User: What chemical problem does this site on a bacterial thioesterase domain-containing protein pose for a nanobody?

Model: Its strands and loops mix nonpolar side chains with charged and polar ones, so a binder must cover greasy patches without burying polar groups unpartnered. All structures and binding changes here are computational predictions, not observations.

User: Numbering runs sequentially along each chain, with no antibody scheme.

The target: MDNVAGRGITKDTLMEALGIQVVELNEQRVVATMPVMEATRQPFGMLHGGASVALAETVASVGTFNLIDQANQRAVGLEINANHIRGKRDGIVTAVGIPLHKGRTTMVWDIKIMDENEKLICVSRCTMAIVNINRER

The starting nanobody: EVQLQESGGGLVQAGGSLRLSCAASGSIPRIFLMGWYRQAPGKQREVVAVINSNGNAYYVDSVKGRFTISRDNAKNTVYLQMNSLKPEDTAVYYCNVKIITPGLKSEWGKGTLVTVSS

Predicted complex (target, then binder):
């Protein structure tokens, strides 16, 4: 498993709570999975739209962090939107994120979330801000 | 093209055990998710268990504690050890794999019948 912080430490995080797993991480895309389970379902038993958004933001955040100067910069979510296309009661969803814009201070990601049969569950756009951690003032 | 070969199904008495296996062959760059699904007559196909390439597994609640999924990445093979079988587990069991390609292809096996008699 590729490591976003150098060790893949996700204990006691939202990623662990939702079962999010990054399965591919490179300059062209990020692929991650999330189970449909009690922690990711809404009260009527369908995949929670917010869980899908958390997955999409995770993909954009991990992808951006992979592409920046990790010693001196951080990736911070700026905006996310999503359209929920199809419900799902059980199983696994897979998110694919591709960078649409790789700027000096922002990155924009396109994320599609699909079921096991490649049917669209959610489409999302996420903007990440790139900030310097050694910056003053 | 990926081909999936399931084996290990059959007839077993309640309380018994079966081990299913599914080998993926063909031109496969990398399989990142392997799983077992089942479909009883008149019902929709449902997830039983899935496992990623790092060995992290997810189970439907009805099989937790009784079924164990595992995989051998070198052989592109996934296993389902089914213990304490109940008549409710009777179904056709399907193997599914997801493959790292530009399109993230998903492939299904033809299924193997598991019948649990009371």
């Amino acid at each position: 498993m590729d490591n976003v912080a150098g060790r893949g430490i996700t204990k006691d995080t939202l990623m662990e709570a939702l079962g999010i797993q990054v399965v591919e991480l490179n300059e062209q895309r990020v692929v991650a999975t999330m189970p449909v389970m009690e922690a990711t379902r809404q009260p009527f038993g369908m995949l929670h739209g917010g869980a899908s958004v958390a997955l999409a933001e995770t993909v954009a955040s991990v992808g951006t962090f992979n592409l920046i100067d990790q010693a001196n910069q951080r990736a911070v979510g700026l905006e996310i939107n999503a359209n929920h296309i199809r419900g799902k009661r059980d199983g696994i969803v897979t998110a694919v994120g591709i960078p649409l814009h790789k700027g000096r201070t922002t990155m924009v990601w396109d994320i599609k979330i699909m079921d096991e049969n490649e049917k669209l569950i959610c489409v999302s756009r996420c903007t990440m801000a790139i900030v310097n951690i050694n910056r003053e003032r | 093209e990926v081909q999936l070969q399931e084996s290990g199904g059959g007839l077993v008495q309640a309380g018994g055990s079966l081990r299913l296996s599914c080998a993926a062959s063909g031109s496969i760059p990398r399989i990142f998710l392997m799983g077992w699904y089942r479909q009883a007559p008149g019902k929709q196909r449902e997830v039983v268990a899935v496992i990623n390439s790092n060995g992290n597994a997810y189970y439907v609640d009805s099989v937790k504690g009784r079924f164990t999924i595992s995989r051998d990445n070198a052989k592109n093979t996934v296993y389902l050890q089914m213990n304490s079988l109940k008549p409710e587990d009777t179904a056709v069991y399907y193997c599914n794999v997801k493959i790292i390609t530009p399109g993230l292809k998903s492939e299904w096996g033809k299924g193997t019948l598991v019948t649990v008699s009371s």

The first step is T101E in CDR3, where the nanobody's Thr101 hydrogen-bonds through its backbone to target Arg29. What happens?

Model: It is predicted to bind worse, with no reliable placement on the target. Glutamate might seem to suit a nearby arginine, but the original bond does not use the side chain. The contacts leave the loss unexplained, and the start remains the baseline.

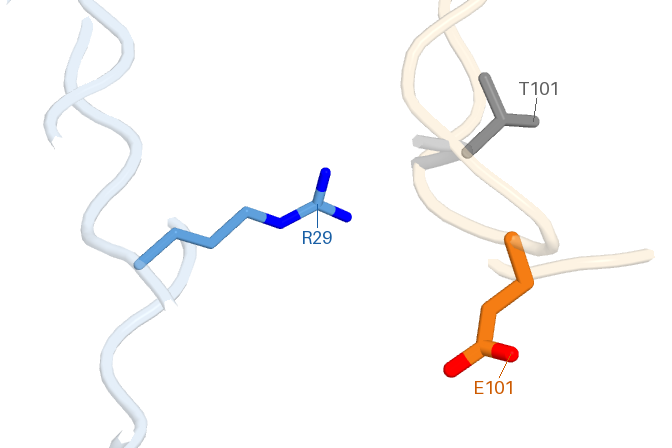
T101E near target Arg29, with the old side chain gray, the new one orange and target residues blue. Throughout, dashed lines are the polar contacts of just the one model drawn; some don't hold up in repeat predictions, and the text doesn't count them.

User: What about N52L in CDR2? Asn52 only grazes target Gln21.

Model: The calculation favors it, making it the baseline. Leu52 rests against target Gln21 and Thr33, and the nanobody's Asn54 gains a hydrogen bond to Gln21. Leucine probably fills space that asparagine leaves underused.

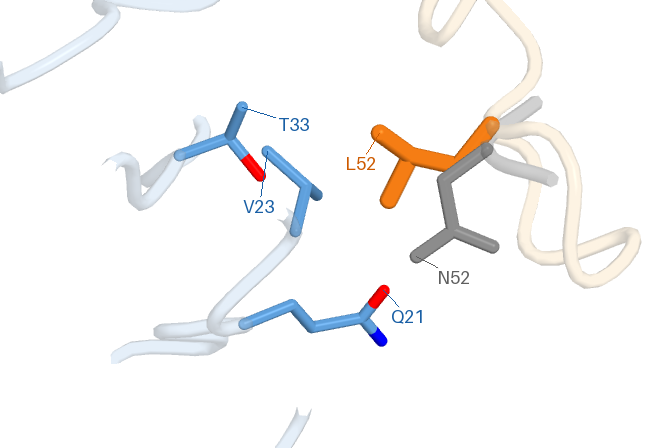
N52L with target Gln21, Val23 and Thr33.

User: Next is Y58E/I100D/T101D. Tyr58 in CDR2 lies against target Pro35, Ile100 in CDR3 meets target Glu24, and Thr101 has its backbone bond.

Model: The modelled interface deteriorates sharply, leaving no dependable pose. Losing the ring on proline or putting an acid beside target Glu24 could each be costly, but these swaps cannot be separated.

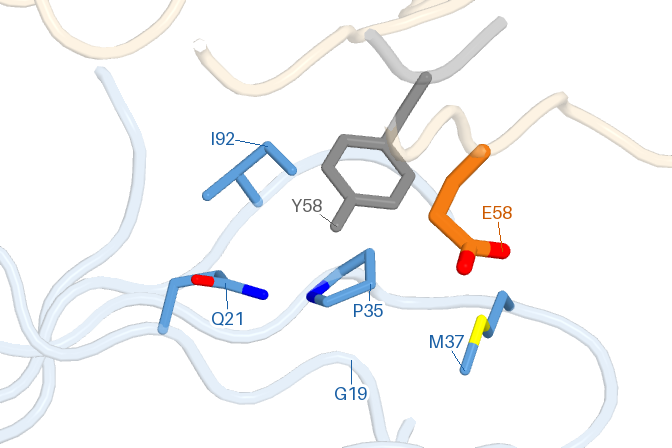
Y58E with target Gly19, Gln21, Pro35, Met37 and Ile92.

User: And F32I/N54A/Y58H? Phe32 in CDR1 covers target Val23, Thr33 and Thr94, Asn54 bonds to target Gln21, and Tyr58 meets target Pro35.

Model: This is strongly disfavored by the calculation, and its placement is uncertain. Shrinking two aromatic side chains while deleting a hydrogen-bonding group plausibly removes too much contact.

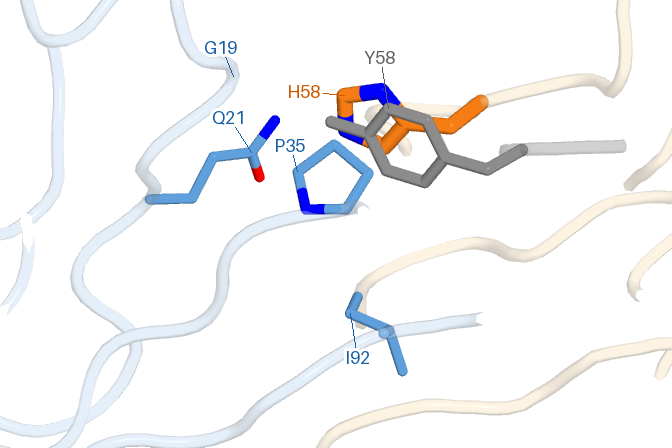
Y58H with target Gly19, Gln21, Pro35 and Ile92.

User: How does L52Q/Y58W/P102A fare? Leu52 touches target Gln21 and Thr33, Tyr58 touches target Pro35, and Pro102 in CDR3 bonds through its backbone to target Arg29.

Model: It is predicted to bind far worse. Gln52 hydrogen-bonds to target Gln21, Trp58 reaches target Pro35 and Met37, and Ala102 keeps the backbone bond. However, the nanobody's Phe32, Leu33 and Val47 lose target Thr33, Ile92 and Asp90, respectively. The local gains may come at the expense of the wider fit.

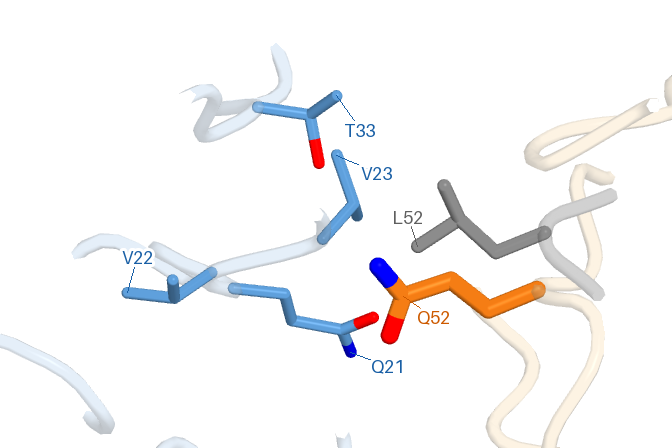
L52Q with target Gln21, Val22, Val23 and Thr33.

User: Then L33V/N54T/Y58M? Leu33 in CDR1 contacts target Ile92, Asn54 bonds to target Gln21, and Tyr58 sits on target Pro35.

Model: It is far inferior by the score, with no trustworthy pose. Valine has less reach than leucine and methionine lacks a flat ring, so poorer packing is a possible cause.

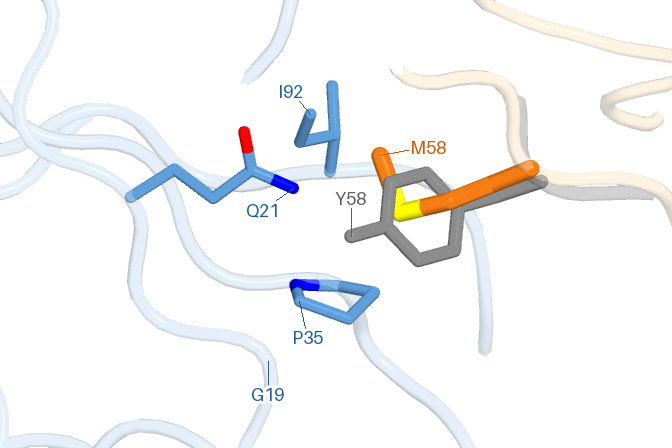
Y58M with target Gly19, Gln21, Pro35 and Ile92.

User: Consider R30F/V50I/T101I. Arg30 in CDR1 brushes target Val23 and Glu24, Val50 in CDR2 touches target Ile92, and Thr101 bonds to target Arg29.

Model: The set is expected to reduce affinity greatly, and the model cannot settle on a complex. Crowding or loss of the positive charge near target Glu24 might contribute, but no swap is isolated.

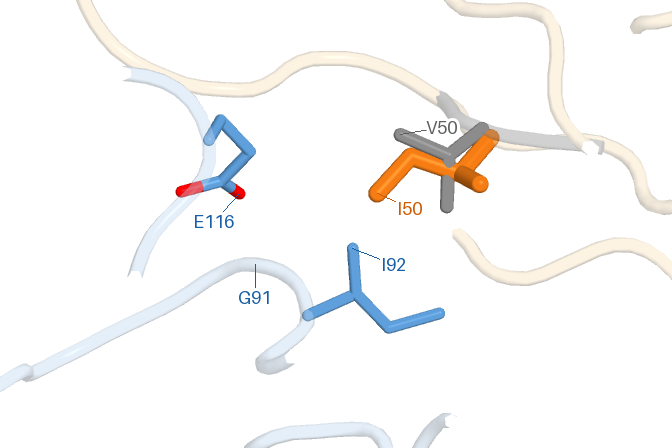
V50I with target Gly91, Ile92 and Glu116.

User: What of S53A/N54F/Y58D, all in CDR2? Ser53 has no lasting contact, while Asn54 and Tyr58 meet target Gln21 and Pro35.

Model: The calculation heavily disfavors it and finds no convincing arrangement. Phenylalanine cannot replace the amide's hydrogen bond, and aspartate seems a poor cover for proline.

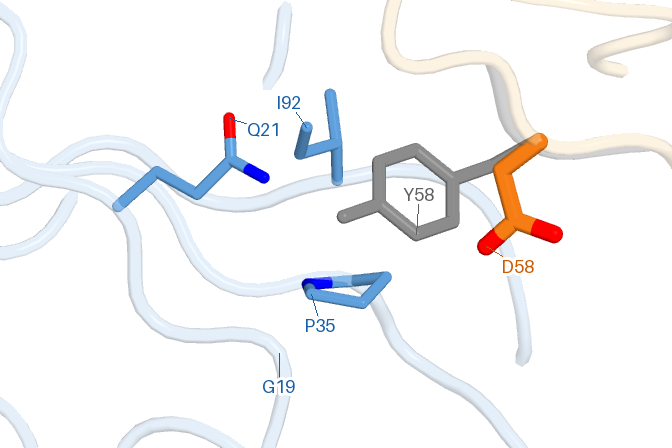
Y58D, laid onto the earlier design's pose, with target Gly19, Gln21, Pro35 and Ile92.

User: And L52R/N56I/Y58N, in the same loop? Leu52 lies on target Gln21 and Thr33, Asn56 skims target Gln21, and Tyr58 lies on target Pro35.

Model: Binding is predicted to be worse. The nanobody shifts: Arg52 hydrogen-bonds to target Thr33 and the Gly19 backbone, Asn58 bonds to the target's Val36 backbone, and Ile56 finds no steady partner. Framework Tyr37 loses its bond to target Glu116, and framework Val47 leaves target Asp90 and Gly91. The new bonds apparently do not repay that displacement, so the N52L design stays the baseline.

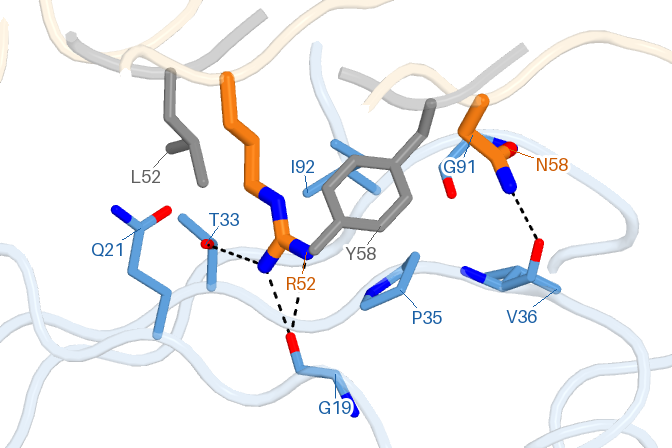
L52R/Y58N with target Gly19, Gln21, Thr33, Pro35, Val36, Gly91 and Ile92.

User: Now L52Q/N54D/I100L. Leu52 contacts target Gln21 and Thr33, Asn54 bonds to Gln21, and Ile100 touches target Glu24.

Model: The modelled interface improves, and all three swaps carry forward. Gln52 hydrogen-bonds to target Gln21 and Thr33, Asp54 forms a salt bridge with target Arg7, and Leu100 adds target Val31. Any of these might outweigh the nanobody's lost Tyr37 bond to target Glu116. L52Q also appears in an earlier losing set, so a combination's result is no verdict on each member.

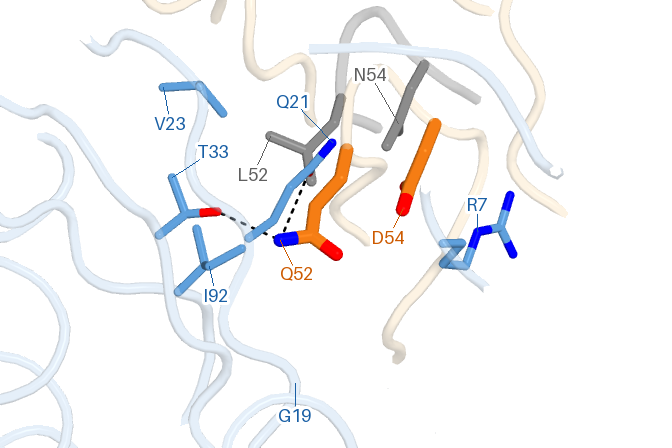
L52Q/N54D with target Arg7, Gly19, Gln21, Val23, Thr33 and Ile92.

User: What does S53P/T101G/L104I do? Ser53 now grazes target Gln21, Thr101 bonds to target Arg29, and Leu104 in CDR3 contacts target Arg29, Val31 and Val96.

Model: It is expected to enhance affinity and becomes the baseline. Pro53 nestles against target Gln21 and Val23, Gly101 preserves the backbone bond, and Ile104 touches only target Val31. The nanobody's Gln52 and Lys98 gain bonds to the backbones of target Gly19 and Asp115, respectively. Proline may steady CDR2 while glycine lets CDR3 adjust, though the credit cannot be divided.

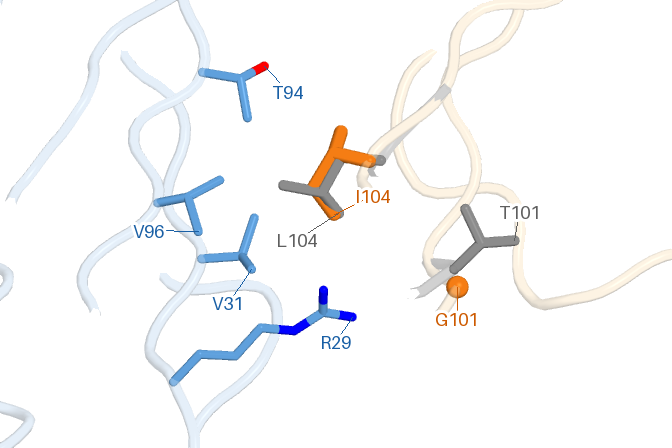
L104I/T101G with target Arg29, Val31, Thr94 and Val96.

User: And L100E alone? Leu100 lies against target Glu24 and Val31.

Model: It is predicted to bind much worse, with no reliable pose. The likely reason is that a carboxylate repels target Glu24 and covers Val31 poorly. That also fits the earlier losing set containing Asp100.

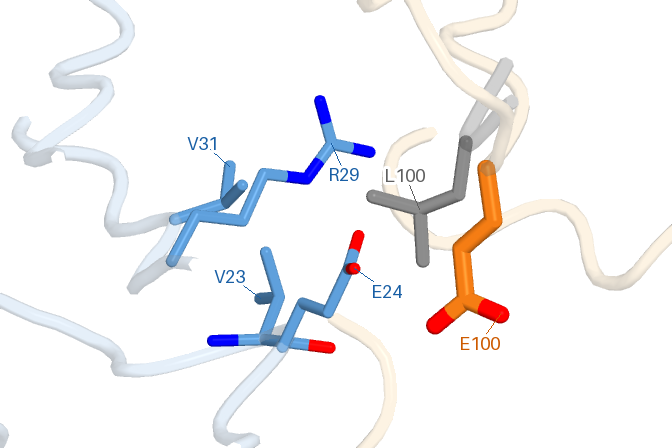
L100E with target Val23, Glu24, Arg29 and Val31.

User: Next comes F32Q/Q52F/Y58V. Phe32 covers target Val23, Val31, Thr33 and Thr94. Gln52 bonds to target Gly19 and Thr33, and Tyr58 spans target Pro35, Met37 and Ile92.

Model: By the score it is greatly inferior, and the complex is left uncertain. Two broad ring contacts and the glutamine's bonding group go together, which a ring at 52 presumably cannot offset.

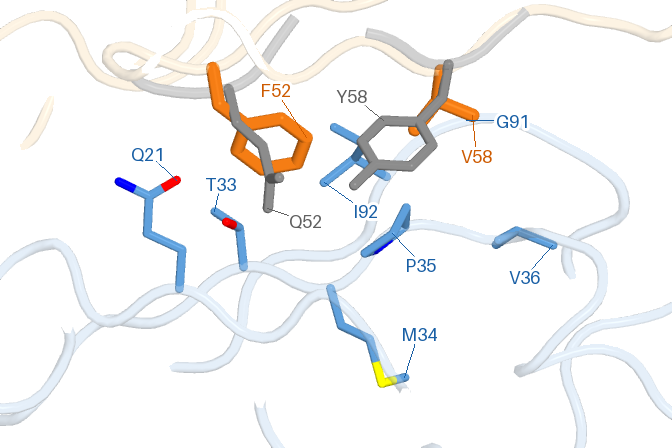
Q52F/Y58V, laid onto the earlier design's pose, with target Gln21, Thr33, Met34, Pro35, Val36, Gly91 and Ile92.

User: How about L33I/D54N/I104S? Leu33 touches target Thr33 and Ile92, Asp54 now rests on target Gln21, and Ile104 meets target Val31.

Model: The modelled interface deteriorates badly. Ile33 keeps both partners and Asn54 bonds to target Gln21, but Ser104 leaves target Val31 and only skims Glu118. The nanobody's Ser106 also loses its bond to target Glu118. Uncovering the valine is a plausible cause, though not an isolated one.

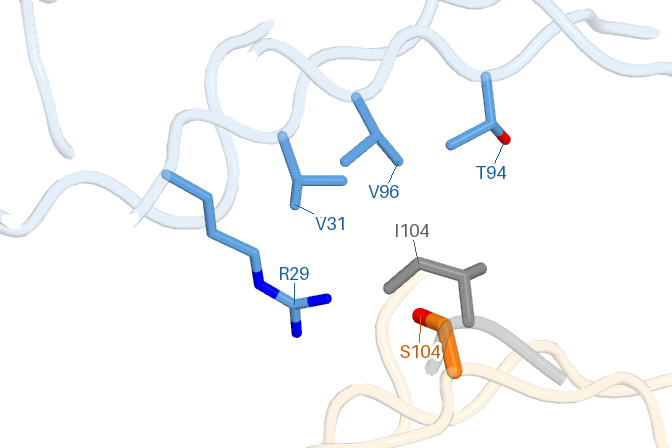
I104S with target Arg29, Val31, Thr94 and Val96.

User: And R30F/L33V/Q52F? Arg30 brushes target Val23, Leu33 contacts target Thr33 and Ile92, and Gln52 bonds to target Gly19 and Thr33.

Model: A large reduction in affinity is expected. Phe30 has no stable partner, Val33 loses target Ile92, and Phe52 lies on target Gln21, Val23 and Thr33 without hydrogen bonds. The nanobody's Phe32 and Pro53 lose contacts too, suggesting that a larger ring beside a shorter neighbor disturbs the fit.

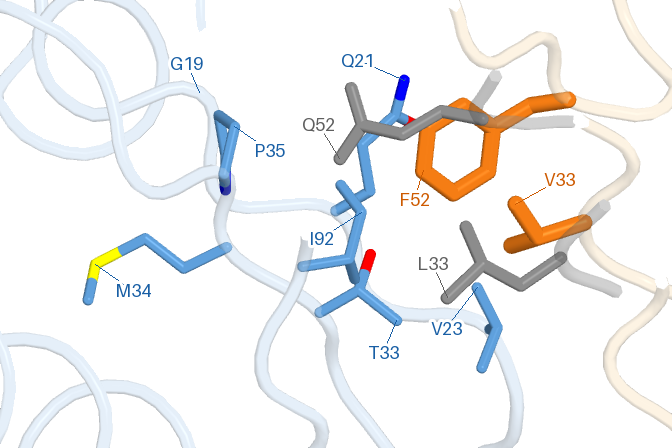
Q52F/L33V with target Gly19, Gln21, Val23, Thr33, Met34, Pro35 and Ile92.

User: What about Q52L/P53K/P102E? Gln52 has those same bonds, Pro53 touches target Gln21 and Val23, and Pro102 bonds through its backbone to target Arg29.

Model: Predicted binding is essentially unchanged, so the baseline stands. Leu52 contacts target Gln21, Thr33 and Ile92, Lys53 makes no lasting contact, and Glu102 keeps the backbone bond. The swaps may be individually mild or may cancel.

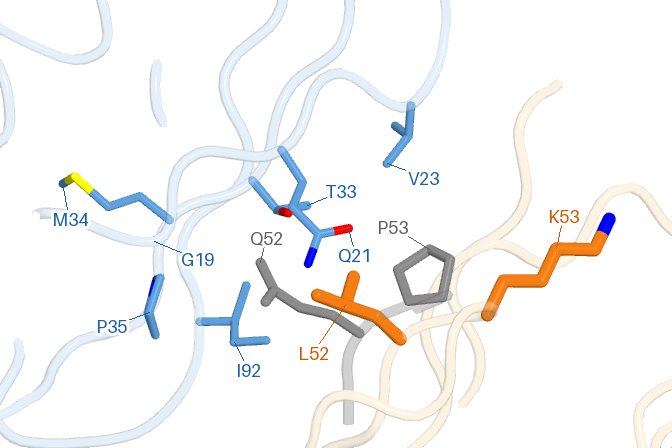
Q52L/P53K with target Gly19, Gln21, Val23, Thr33, Met34, Pro35 and Ile92.

User: And Q52L/A57G/P102E? Gln52 and Pro102 begin as before, and Ala57 in CDR2 has no steady target contact.

Model: This is superior by the score and becomes the baseline. Leu52 touches target Ile92, Glu102 retains the backbone bond, and Gly57 stays out of contact. The nanobody's Tyr37, Asp54 and Tyr58 gain hydrogen bonds to target Glu116, Gln21 and Val36, respectively. Compared with the previous step, keeping Pro53, adding Gly57 or both make the difference, perhaps by letting CDR2 settle.

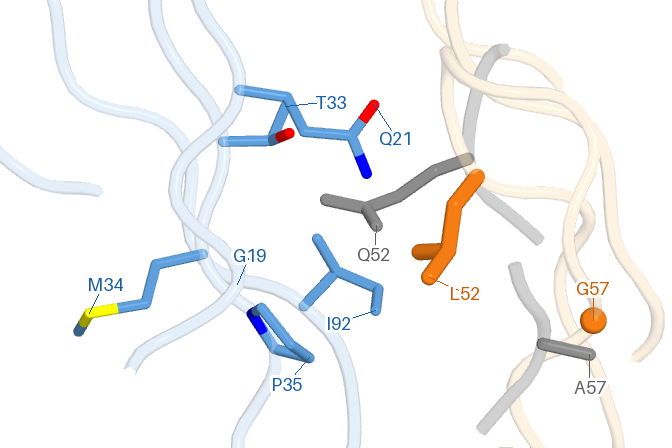
Q52L/A57G with target Gly19, Gln21, Thr33, Met34, Pro35 and Ile92.

User: Which design is best overall?

Model: That last one, carrying N52L/S53P/N54D/A57G/I100L/T101G/P102E/L104I. It is predicted to bind far better than the start, with a confidently modelled interface.

Its sequence: EVQLQESGGGLVQAGGSLRLSCAASGSIPRIFLMGWYRQAPGKQREVVAVILPDGNGYYVDSVKGRFTISRDNAKNTVYLQMNSLKPEDTAVYYCNVKILGEGIKSEWGKGTLVTVSS

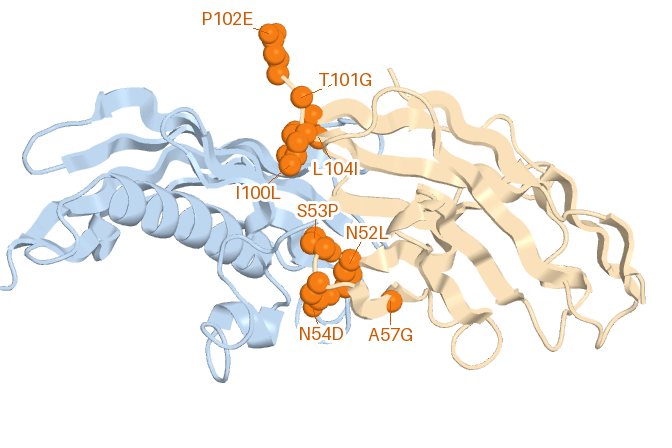
The final complex, with the target pale blue, the nanobody pale orange and side chains that differ from the start as orange spheres.

User: So what does this target want from a binder?

Model: The predictions favor nonpolar cover edged with hydrogen bonds. The nanobody's Phe32 covers target Val23, Thr33 and Thr94, while its Leu33, Val50, Leu52 and Tyr58 gather around target Ile92, with Tyr58 also on target Pro35. Position 52 accepts leucine or glutamine, and Pro53 and Asp54 meet target Gln21.

In CDR3, the favored designs have aliphatic side chains at 100 and 104 over target Val31, and backbone bonds from 101 and 102 to target Arg29. Around them, the nanobody's Arg30 and Lys98 pair with target Glu24 and Glu118, and its Tyr37, Ser106 and Trp108 bond to the target loop spanning Glu116 to Glu118.

The clearest things to avoid are glutamate at nanobody position 100 or 101, each disfavored alone. Every set replacing Arg30, Phe32, Leu33 or Tyr58 also fares worse, so the predictions favor keeping them, although none is tested singly.